The target was a GIY-YIG nuclease family protein from Xanthomonadaceae: MSTKLSTLRESPITVYVLELQDGCYYVGQSCKFRERIYQHFTNKGSAWTRLHPPVKVICAKTVKTRDWKVAERIENRLTIFLMRHHGWTRVRGGFWSNTCEISTARNLEHHNKHSVIESGKRSSLPTNSGGGV

The starting binder was a nanobody (VHH): QVQLVESGGGLVQAGDSLRLSCAASGLTFSDAEMGWFRQAPGREREFVASINWLGITMYGTDSVKGRFAISRDNAKNTMYLQMNSLKPEDTAVYYCAAEDDKDDSDGYSYWGQGTQVTVSS

Folding the sequences together gives this model.
């Protein structure tokens, strides 16, 4: 019972996207959005944003719930969206926060995101009863 | 049952504009990532543009980005593609596609039947 309530945060959660140097991106979430952004911009953020310093915040949205697991799902989905379009090697966030490319590729495969590894811009046309639906 | 229905295609002359629409039903549209793809005969299907549930847009090439604009109207469950300064190379079947938040599949799960756009010189 009490463990289910551990995912609720006492303040609103913001999911955000940073544009970084070198054509890179970072997706994160925070209950202390302004403080976290300051950390990223002052070289005290994530390993990824220290490797590729931030340029600007391009998106920030308050999640409609204080449930950290819902915010994590949104963060992960947004990370995959950016990976699909910018290339997975240039994007980190959510479950894919490790800077190491080998570890990131393995985790993408673990989560069934093979099309993202294949450049992220191609998807199957619906033709017959393919297994994808 | 998810359905995506494209409309607005047709025959136009180079330099003309055209707006495609994609009416969606059977999914929670406001939570969906929506996209436009196109395929010319004998060519591989090509990503044109997408717009996610947060309103973030992506475009396939710089030429498309400068001429095409994707948008969505969540109240109407409809996505649009405004195509300006059309060129003969834009001739293709244009497909609407959707990725649902509740679907753990890899990529876009739902596809429309397509609408033909033909641009003559």
């Amino acid at each position: 019972m009490s463990t289910k309530l551990s995912t609720l945060r006492e303040s609103p959660i913001t999911v955000y996207v940073l544009e970084l140097q070198d054509g890179c991106y970072y997706v994160g979430q925070s209950c202390k959005f302004r403080e976290r952004i300051y950390q990223h911009f002052t070289n005290k953020g994530s390993a990824w944003t220290r490797l590729h310093p931030p340029v600007k915040v391009i998106c920030a949205k308050t999640v409609k719930t204080r449930d950290w697991k819902v915010a994590e799902r949104i963060e992960n989905r947004l990370t995959i969206f950016l990976m699909r379009h910018h290339g997975w090697t240039r994007v980190r966030g959510g479950f894919w926060s490790n800077t190491c490319e080998i570890s990131t590729a393995r985790n993408l495969e673990h989560h069934n995101k093979h099309s993202v590894i294949e450049s992220g811009k191609r998807s199957s046309l619906p033709t017959n009863s393919g297994g994808g639906v | 049952q998810v359905q995506l229905v494209e409309s607005g295609g047709g025959l136009v002359q180079a330099g003309d504009s055209l707006r495609l629409s994609c009416a969606a039903s059977g999914l929670t549209f406001s939570d969906a990532e929506m996209g436009w793809f196109r395929q010319a005969p004998g060519r591989e299907r090509e990503f044109v543009a997408s717009i996610n549930w947060l309103g973030i847009t992506m475009y396939g090439t710089d030429s498309v980005k400068g001429r095409f604009a994707i948008s969505r109207d969540n109240a109407k469950n409809t996505m649009y593609l405004q195509m300006n300064s059309l060129k003969p190379e834009d001739t293709a079947v244009y497909y609407c596609a959707a990725e649902d938040d509740k679907d753990d599949s890899d990529g876009y799960s739902y596809w429309g039947q397509g609408t033909q756009v033909t641009v003559s010189s």

The site centred on a helical stretch of the target, where hydrophobic Leu78 and Phe81 lay among Arg73, Arg77, Arg84, His85 and His86. The nanobody's CDR1 and CDR2 covered much of this surface, while CDR3 also reached a second patch around target Lys113 and Ser115. Residues are numbered sequentially along each chain, not by an antibody scheme.

All structures and binding outcomes here were computed predictions, and none was measured experimentally. Each trial altered the parent, meaning the best binder so far, and its substitutions were dropped unless they improved on it.

## Trial 1: Trp53Phe and Asp101Glu

Binder Trp53, in CDR2, lay against target Arg77 and Leu78, while Asp101, in CDR3, formed a salt bridge with target Arg73. Relative to the parent, the two substitutions made the predicted interaction stronger, and both were carried forward.

The binder shifted, setting Phe53 against target Ile74 and Arg77. Its Glu101 made a backbone hydrogen bond to target Arg73, and its Asp103 took over the salt bridge. The smaller ring may have fitted the helix better, but neither substitution was tested alone.

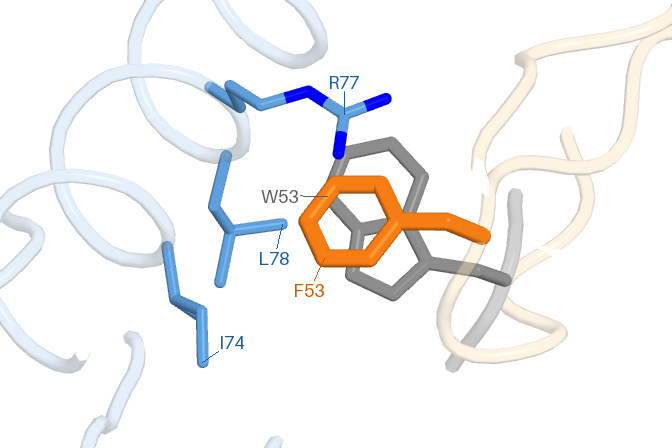
Trp53Phe beside target Ile74, Arg77 and Leu78, with the old side chain gray, the new one orange and target residues blue. Dashes in these pictures mark polar contacts in a single prediction; the text counts only contacts that most of the models share.

## Trial 2: Asp31Tyr

Asp31, in CDR1, hydrogen-bonded through its backbone to target Arg77. In the Asp31Tyr variant, the binder's predicted hold was weaker.

That bond survived, but the pose moved and binder Glu33 lost a hydrogen bond to target His85. A negative charge probably suited the neighbourhood of the arginine better than a bulky neutral ring.

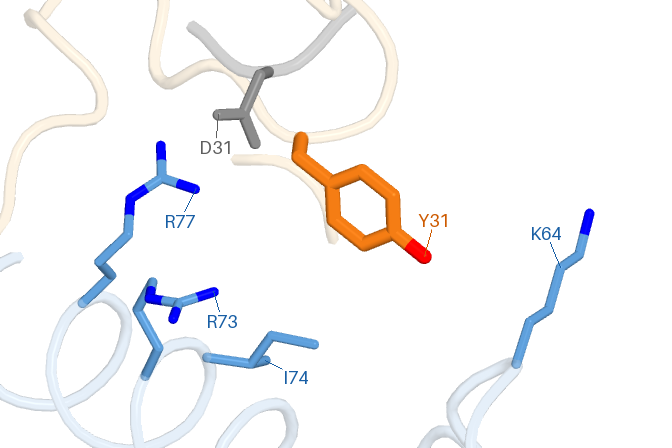
Asp31Tyr with target Lys64, Arg73, Ile74 and Arg77.

## Trial 3: Ser105Thr and Asp106Asn

In CDR3, Ser105 made a backbone hydrogen bond to target Lys113. Its neighbour Asp106 nestled against target residues 112 to 115, hydrogen-bonding to the backbone of His114 and Ser115 and to the Ser115 side chain. The doubly substituted binder was predicted to grip less tightly.

Asn106 only grazed target Ser115, although Thr105 gained backbone bonds to that residue. An amide may be a poor stand-in for a carboxylate that accepts several hydrogen bonds, though the two effects could not be separated.

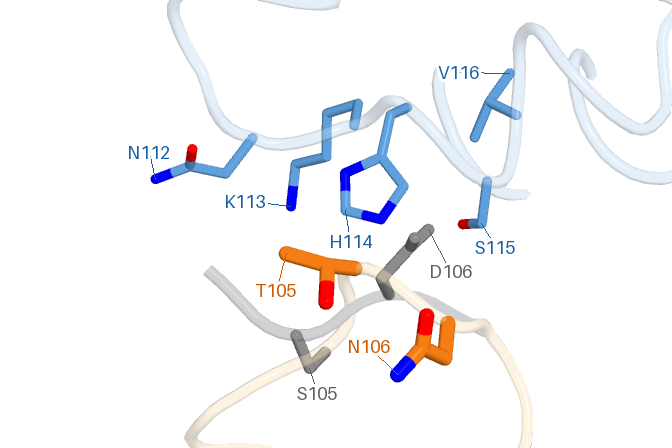
Ser105Thr and Asp106Asn with target Asn112 through Val116.

## Trial 4: Leu54Thr

Leu54, in CDR2, made only light contact with target Lys61, Ile74 and Leu78. Compared with the parent, Leu54Thr made the computed interaction much weaker.

The variant could not be placed reliably on the target. A short, polar, β-branched residue may have covered this largely hydrophobic patch poorly, but leucine's sparse contacts did not explain so large a loss.

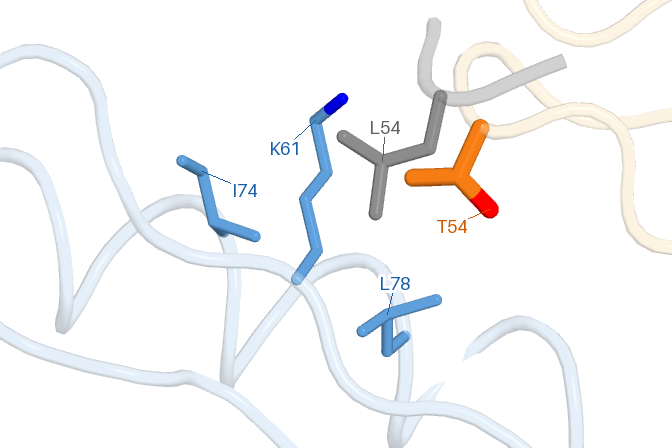
Leu54Thr with target Lys61, Ile74 and Leu78.

## Trial 5: Asp106Thr

Binder Asp106 tied CDR3 to target His114 and Ser115 through hydrogen bonds. In the Asp106Thr variant, the modelled hold on the target was much weaker.

Thr106 found no stable contact, and as the pose changed, binder Asp104 and Ser105 lost their backbone bonds to target Asn112 and Lys113. This suggested that the aspartate positioned the surrounding loop as well.

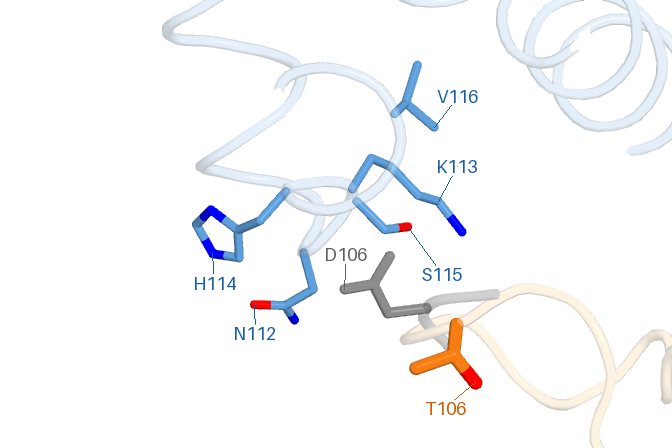
Asp106Thr with target Asn112 through Val116.

## Trial 6: Asp106Gln and Gly107Lys

Binder Asp106 was bonded to target His114 and Ser115, while the next CDR3 residue, Gly107, brushed target Arg84 and Ser115. The form carrying both substitutions was predicted to grip far less tightly.

Gln106 had no lasting contact, and Lys107 only skimmed target Arg84 and Ser119. Losing the carboxylate was a likely cause, and adding positive charge near an arginine may have compounded it.

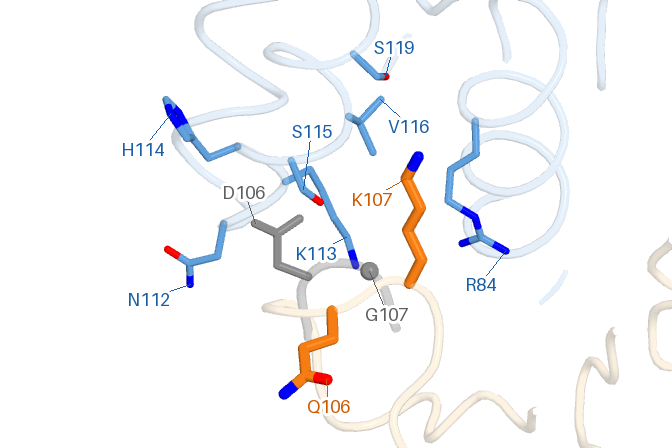
Asp106Gln and Gly107Lys with target Arg84, Asn112 through Val116, and Ser119.

## Trial 7: Asp106Tyr

The short side chain of binder Asp106 sat close against the target backbone at His114 and Ser115. Relative to the parent, Asp106Tyr made the predicted interaction much weaker.

Tyr106 kept just a glancing contact with target Ser115, and a new salt bridge from binder Asp104 to target Lys113 did not compensate. A large ring apparently could not reproduce the compact hydrogen-bonding geometry of aspartate.

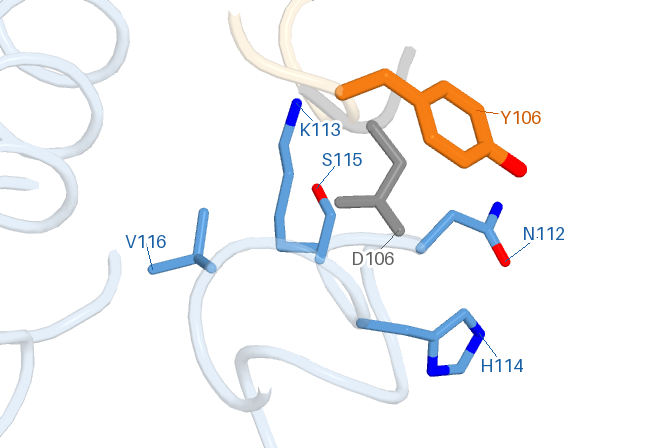
Asp106Tyr with target Asn112 through Val116.

## Trial 8: Ile56Val

Ile56, in CDR2, rested on target Phe81. In the Ile56Val variant, the binder's computed hold was weaker.

Valine still met the same ring, in a shifted pose. Being one carbon smaller, it probably filled the space less completely: a contact can persist while burying less hydrophobic surface.

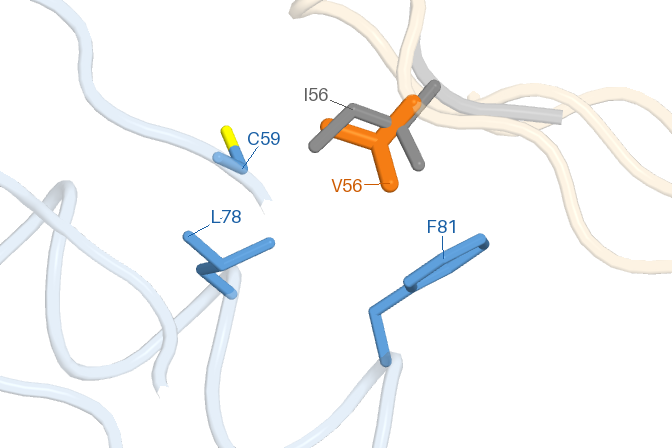
Ile56Val with target Cys59, Leu78 and Phe81.

## Trial 9: Phe53Asp

Binder Phe53 lay against target Ile74 and Arg77. The Phe53Asp form was predicted to grip much less tightly.

Asp53 scarcely reached target Arg77, and CDR2 settled differently, with its Asn52 and Ile56 leaving target Phe81. Although an acid beside an arginine looks attractive, this position seemed to need nonpolar surface against the isoleucine and the arginine's aliphatic stem.

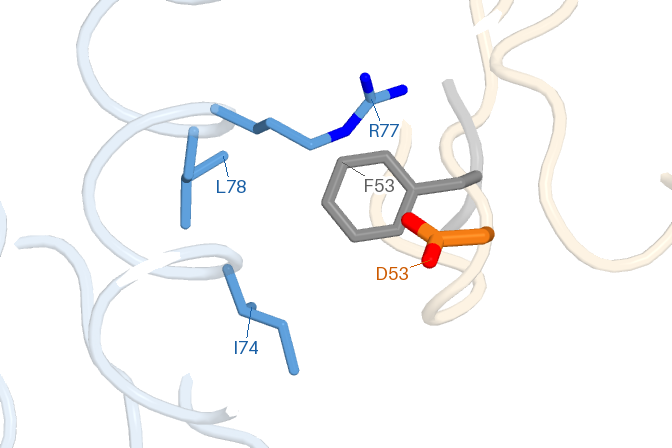
Phe53Asp with target Ile74, Arg77 and Leu78.

## Trial 10: Asn52Tyr and Phe53Tyr

In CDR2, Asn52 contacted target Phe81, and Phe53 covered target Ile74 and Arg77. Together, the substitutions made the modelled interaction far weaker than the parent's.

No dependable pose emerged, so there were no contacts to interpret. Tyr52 may have been too bulky, or the Tyr53 hydroxyl may have been buried without a partner.

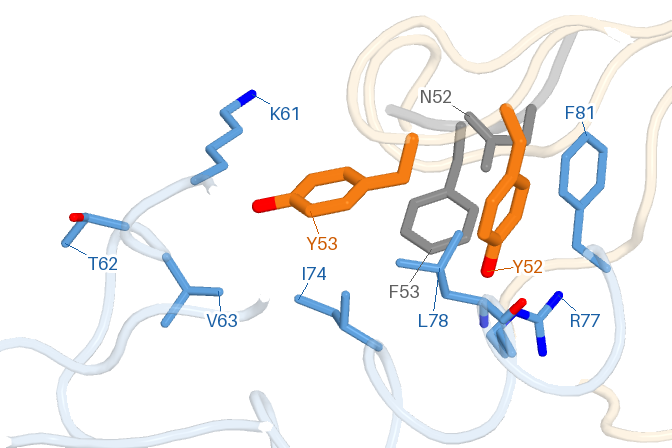
Asn52Tyr and Phe53Tyr with target residues including Ile74, Arg77, Leu78 and Phe81.

## Trial 11: Phe53Gln and Ile56Phe

Binder Phe53 met target Ile74 and Arg77, and binder Ile56 met target Phe81. In the variant with both substitutions, the predicted hold was much weaker.

Again the binder had no well-defined placement. Glutamine removed a hydrophobic ring at one position while phenylalanine may have crowded the other, and either could have been responsible.

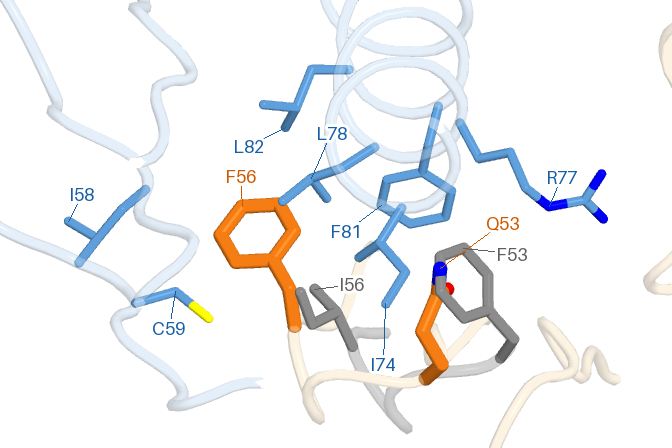
Phe53Gln and Ile56Phe with target residues including Cys59, Ile74, Arg77 and Phe81.

## Trial 12: Asp104Glu and Gly107Ser

In CDR3, Asp104 made a backbone hydrogen bond to target Asn112, and Gly107 lightly touched target Arg84 and Ser115. This form of the binder was computed to grip far less tightly.

The Glu104 backbone bonded to target Lys113 instead, Ser107 had no steady partner, and binder Glu99 and Asp103 lost their salt bridges. Both changes were chemically modest, so an altered loop shape was a plausible cause, particularly as glycine allows backbone angles that other residues resist.

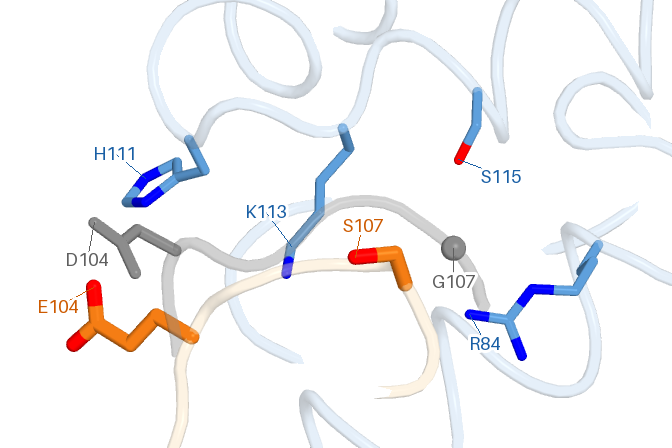
Asp104Glu and Gly107Ser with target Arg84, His111, Lys113 and Ser115.

## Trial 13: Leu54Tyr and Asp106Thr

Binder Leu54 grazed target Lys61, Ile74 and Leu78, while binder Asp106 bonded to target His114 and Ser115. Relative to the parent, the pair made the predicted interaction weaker.

Thr106 hardly touched the target. Tyr54, however, packed against target Cys59, Lys61, Ile74 and Leu78 and hydrogen-bonded to the backbone of target Val15 and Lys61. Asp106Thr alone had caused a large loss in the same parent, so the tyrosine probably recovered some ground. It was not tested by itself.

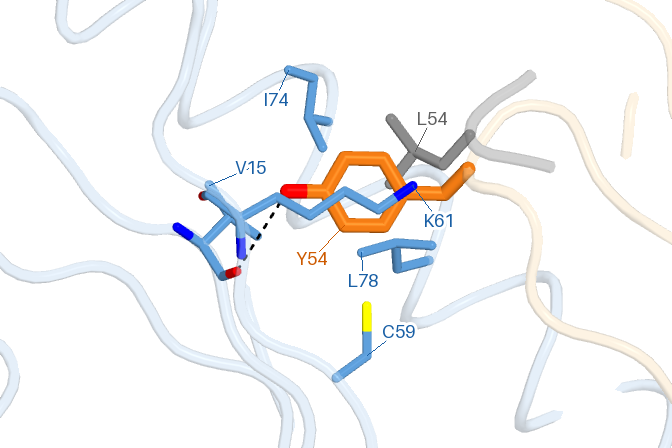
Leu54Tyr with target Val15, Cys59, Lys61, Ile74 and Leu78.

## Trial 14: Phe53Trp and Met58Phe

Binder Phe53, here returned to the original tryptophan, had touched target Ile74 and Arg77. Met58, also in CDR2, lay across target Phe81, His85 and His86. In this variant, the modelled hold was weaker.

Trp53 traded target Ile74 for Leu78. Phe58 kept methionine's partners and added target Leu82, but binder Glu33 lost its bond to target His85. The extra bulk may have disturbed the local fit, though neither ring could be singled out.

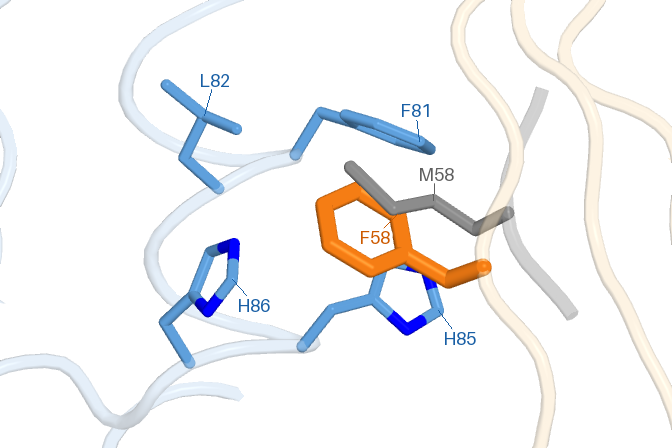
Met58Phe with target Phe81, Leu82, His85 and His86.

## Trial 15: Ser50Thr

Ser50, in CDR2, hydrogen-bonded to target His85. The Ser50Thr form was predicted to grip less tightly.

Thr50 pressed against target Phe81 and His85 without making that bond, and binder Glu33 also lost its bond to the histidine. The added methyl group probably crowded a small polar network.

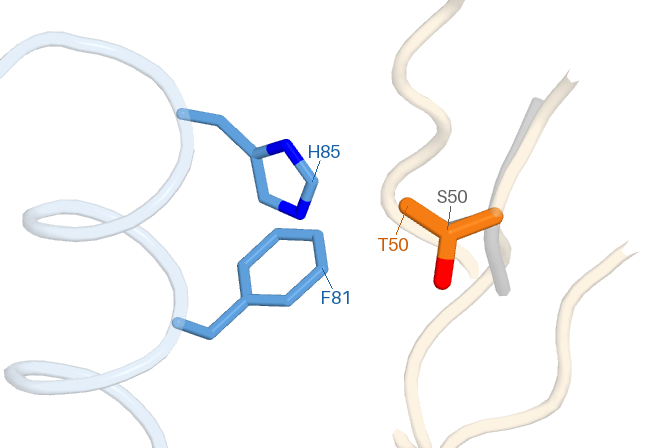
Ser50Thr with target Phe81 and His85.

## Trial 16: Asp104Leu

Binder Asp104 engaged target Asn112 through a backbone hydrogen bond. Compared with the parent, Asp104Leu made the computed interaction much weaker.

Leu104 lay against target Arg77 and made a backbone bond to target Lys113, while binder Asp103 and Ser105 lost theirs to that lysine. The hydrophobic side chain may have drawn CDR3 out of an arrangement that aspartate supported.

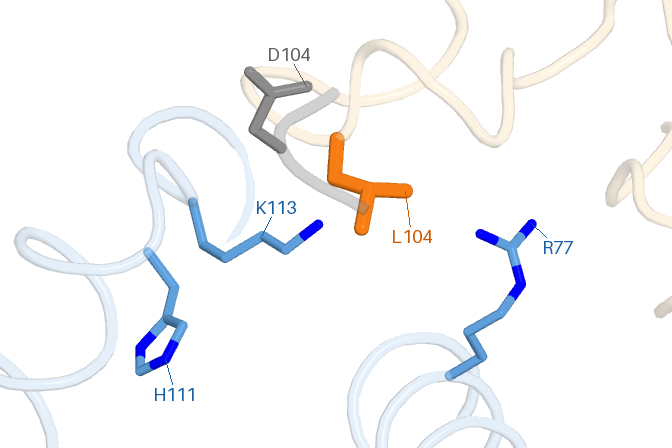
Asp104Leu with target Arg77, His111 and Lys113.

## Trial 17: Phe53His and Ser105Met

Binder Phe53 rested on target Ile74 and Arg77, and the backbone of binder Ser105 bonded to target Lys113. With both substitutions, the predicted hold was much weaker.

His53 kept target Arg77 but lost Ile74, and Met105 only brushed the lysine. A smaller, more polar ring probably suited position 53 less well, although the CDR3 change may also have contributed.

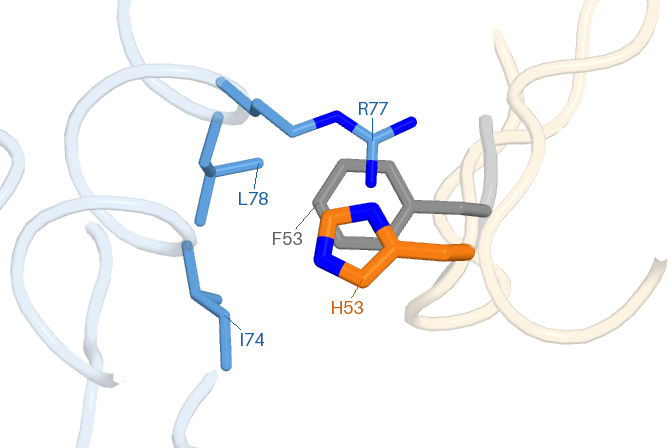
Phe53His with target Ile74, Arg77 and Leu78.

## Trial 18: Glu99Ile

Glu99, in CDR3, formed a salt bridge with target Arg84. The Glu99Ile form was predicted to grip more tightly, and the substitution was kept.

Ile99 packed against the same arginine. In the shifted pose, binder Glu101 settled onto target Arg77, while bonds from binder Glu101 and Asp103 to target Arg73 were lost. Binder Glu33 still paired with target Arg84, so nonpolar packing may have been worth more there than a second acid, which is costly to strip of water.

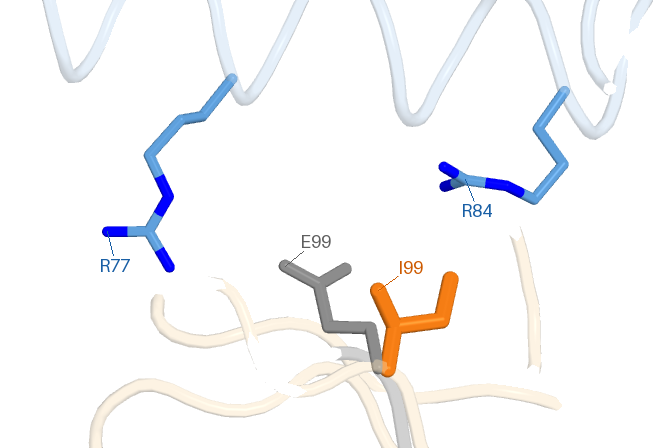
Glu99Ile with target Arg77 and Arg84.

## The resulting design

The best design carried Trp53Phe, Glu99Ile and Asp101Glu, and was predicted to bind better than the start, with a confidently modelled interface: QVQLVESGGGLVQAGDSLRLSCAASGLTFSDAEMGWFRQAPGREREFVASINFLGITMYGTDSVKGRFAISRDNAKNTMYLQMNSLKPEDTAVYYCAAIDEKDDSDGYSYWGQGTQVTVSS

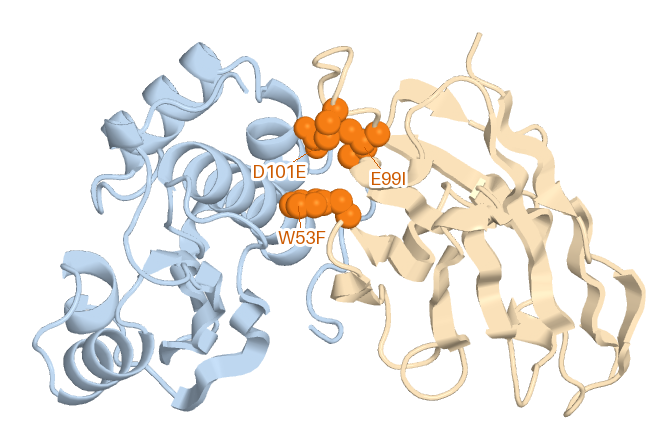
The whole final complex, with the target pale blue, the binder pale orange and the side chains that differ from the start as orange spheres.

## What the target wanted

The predictions favored close hydrophobic cover of target Ile74, Arg77, Leu78 and Phe81, supplied by binder Phe53, Ile56 and Met58. Variants with polar residues at binder position 53, threonine at 54 or the smaller valine at 56 all fared worse. Tyrosine at 54 remained an unconfirmed lead.

Around that core, they favored a small Ser50 bonded to target His85, and binder acids facing the arginines: Asp31 and Glu101 at target Arg77, and Glu33 at target Arg84. Not every salt bridge was needed, since isoleucine outperformed glutamate at binder position 99 and the best design did without the bridge to target Arg73.

At the second patch, the predictions consistently favored binder Asp106, hydrogen-bonded to target His114 and Ser115. Every variant that replaced it lost ground, as did those altering binder Asp104, Ser105 or Gly107, though the last two were changed only alongside other residues. That stretch of CDR3 did best with small side chains, both aspartates intact and no added bulk.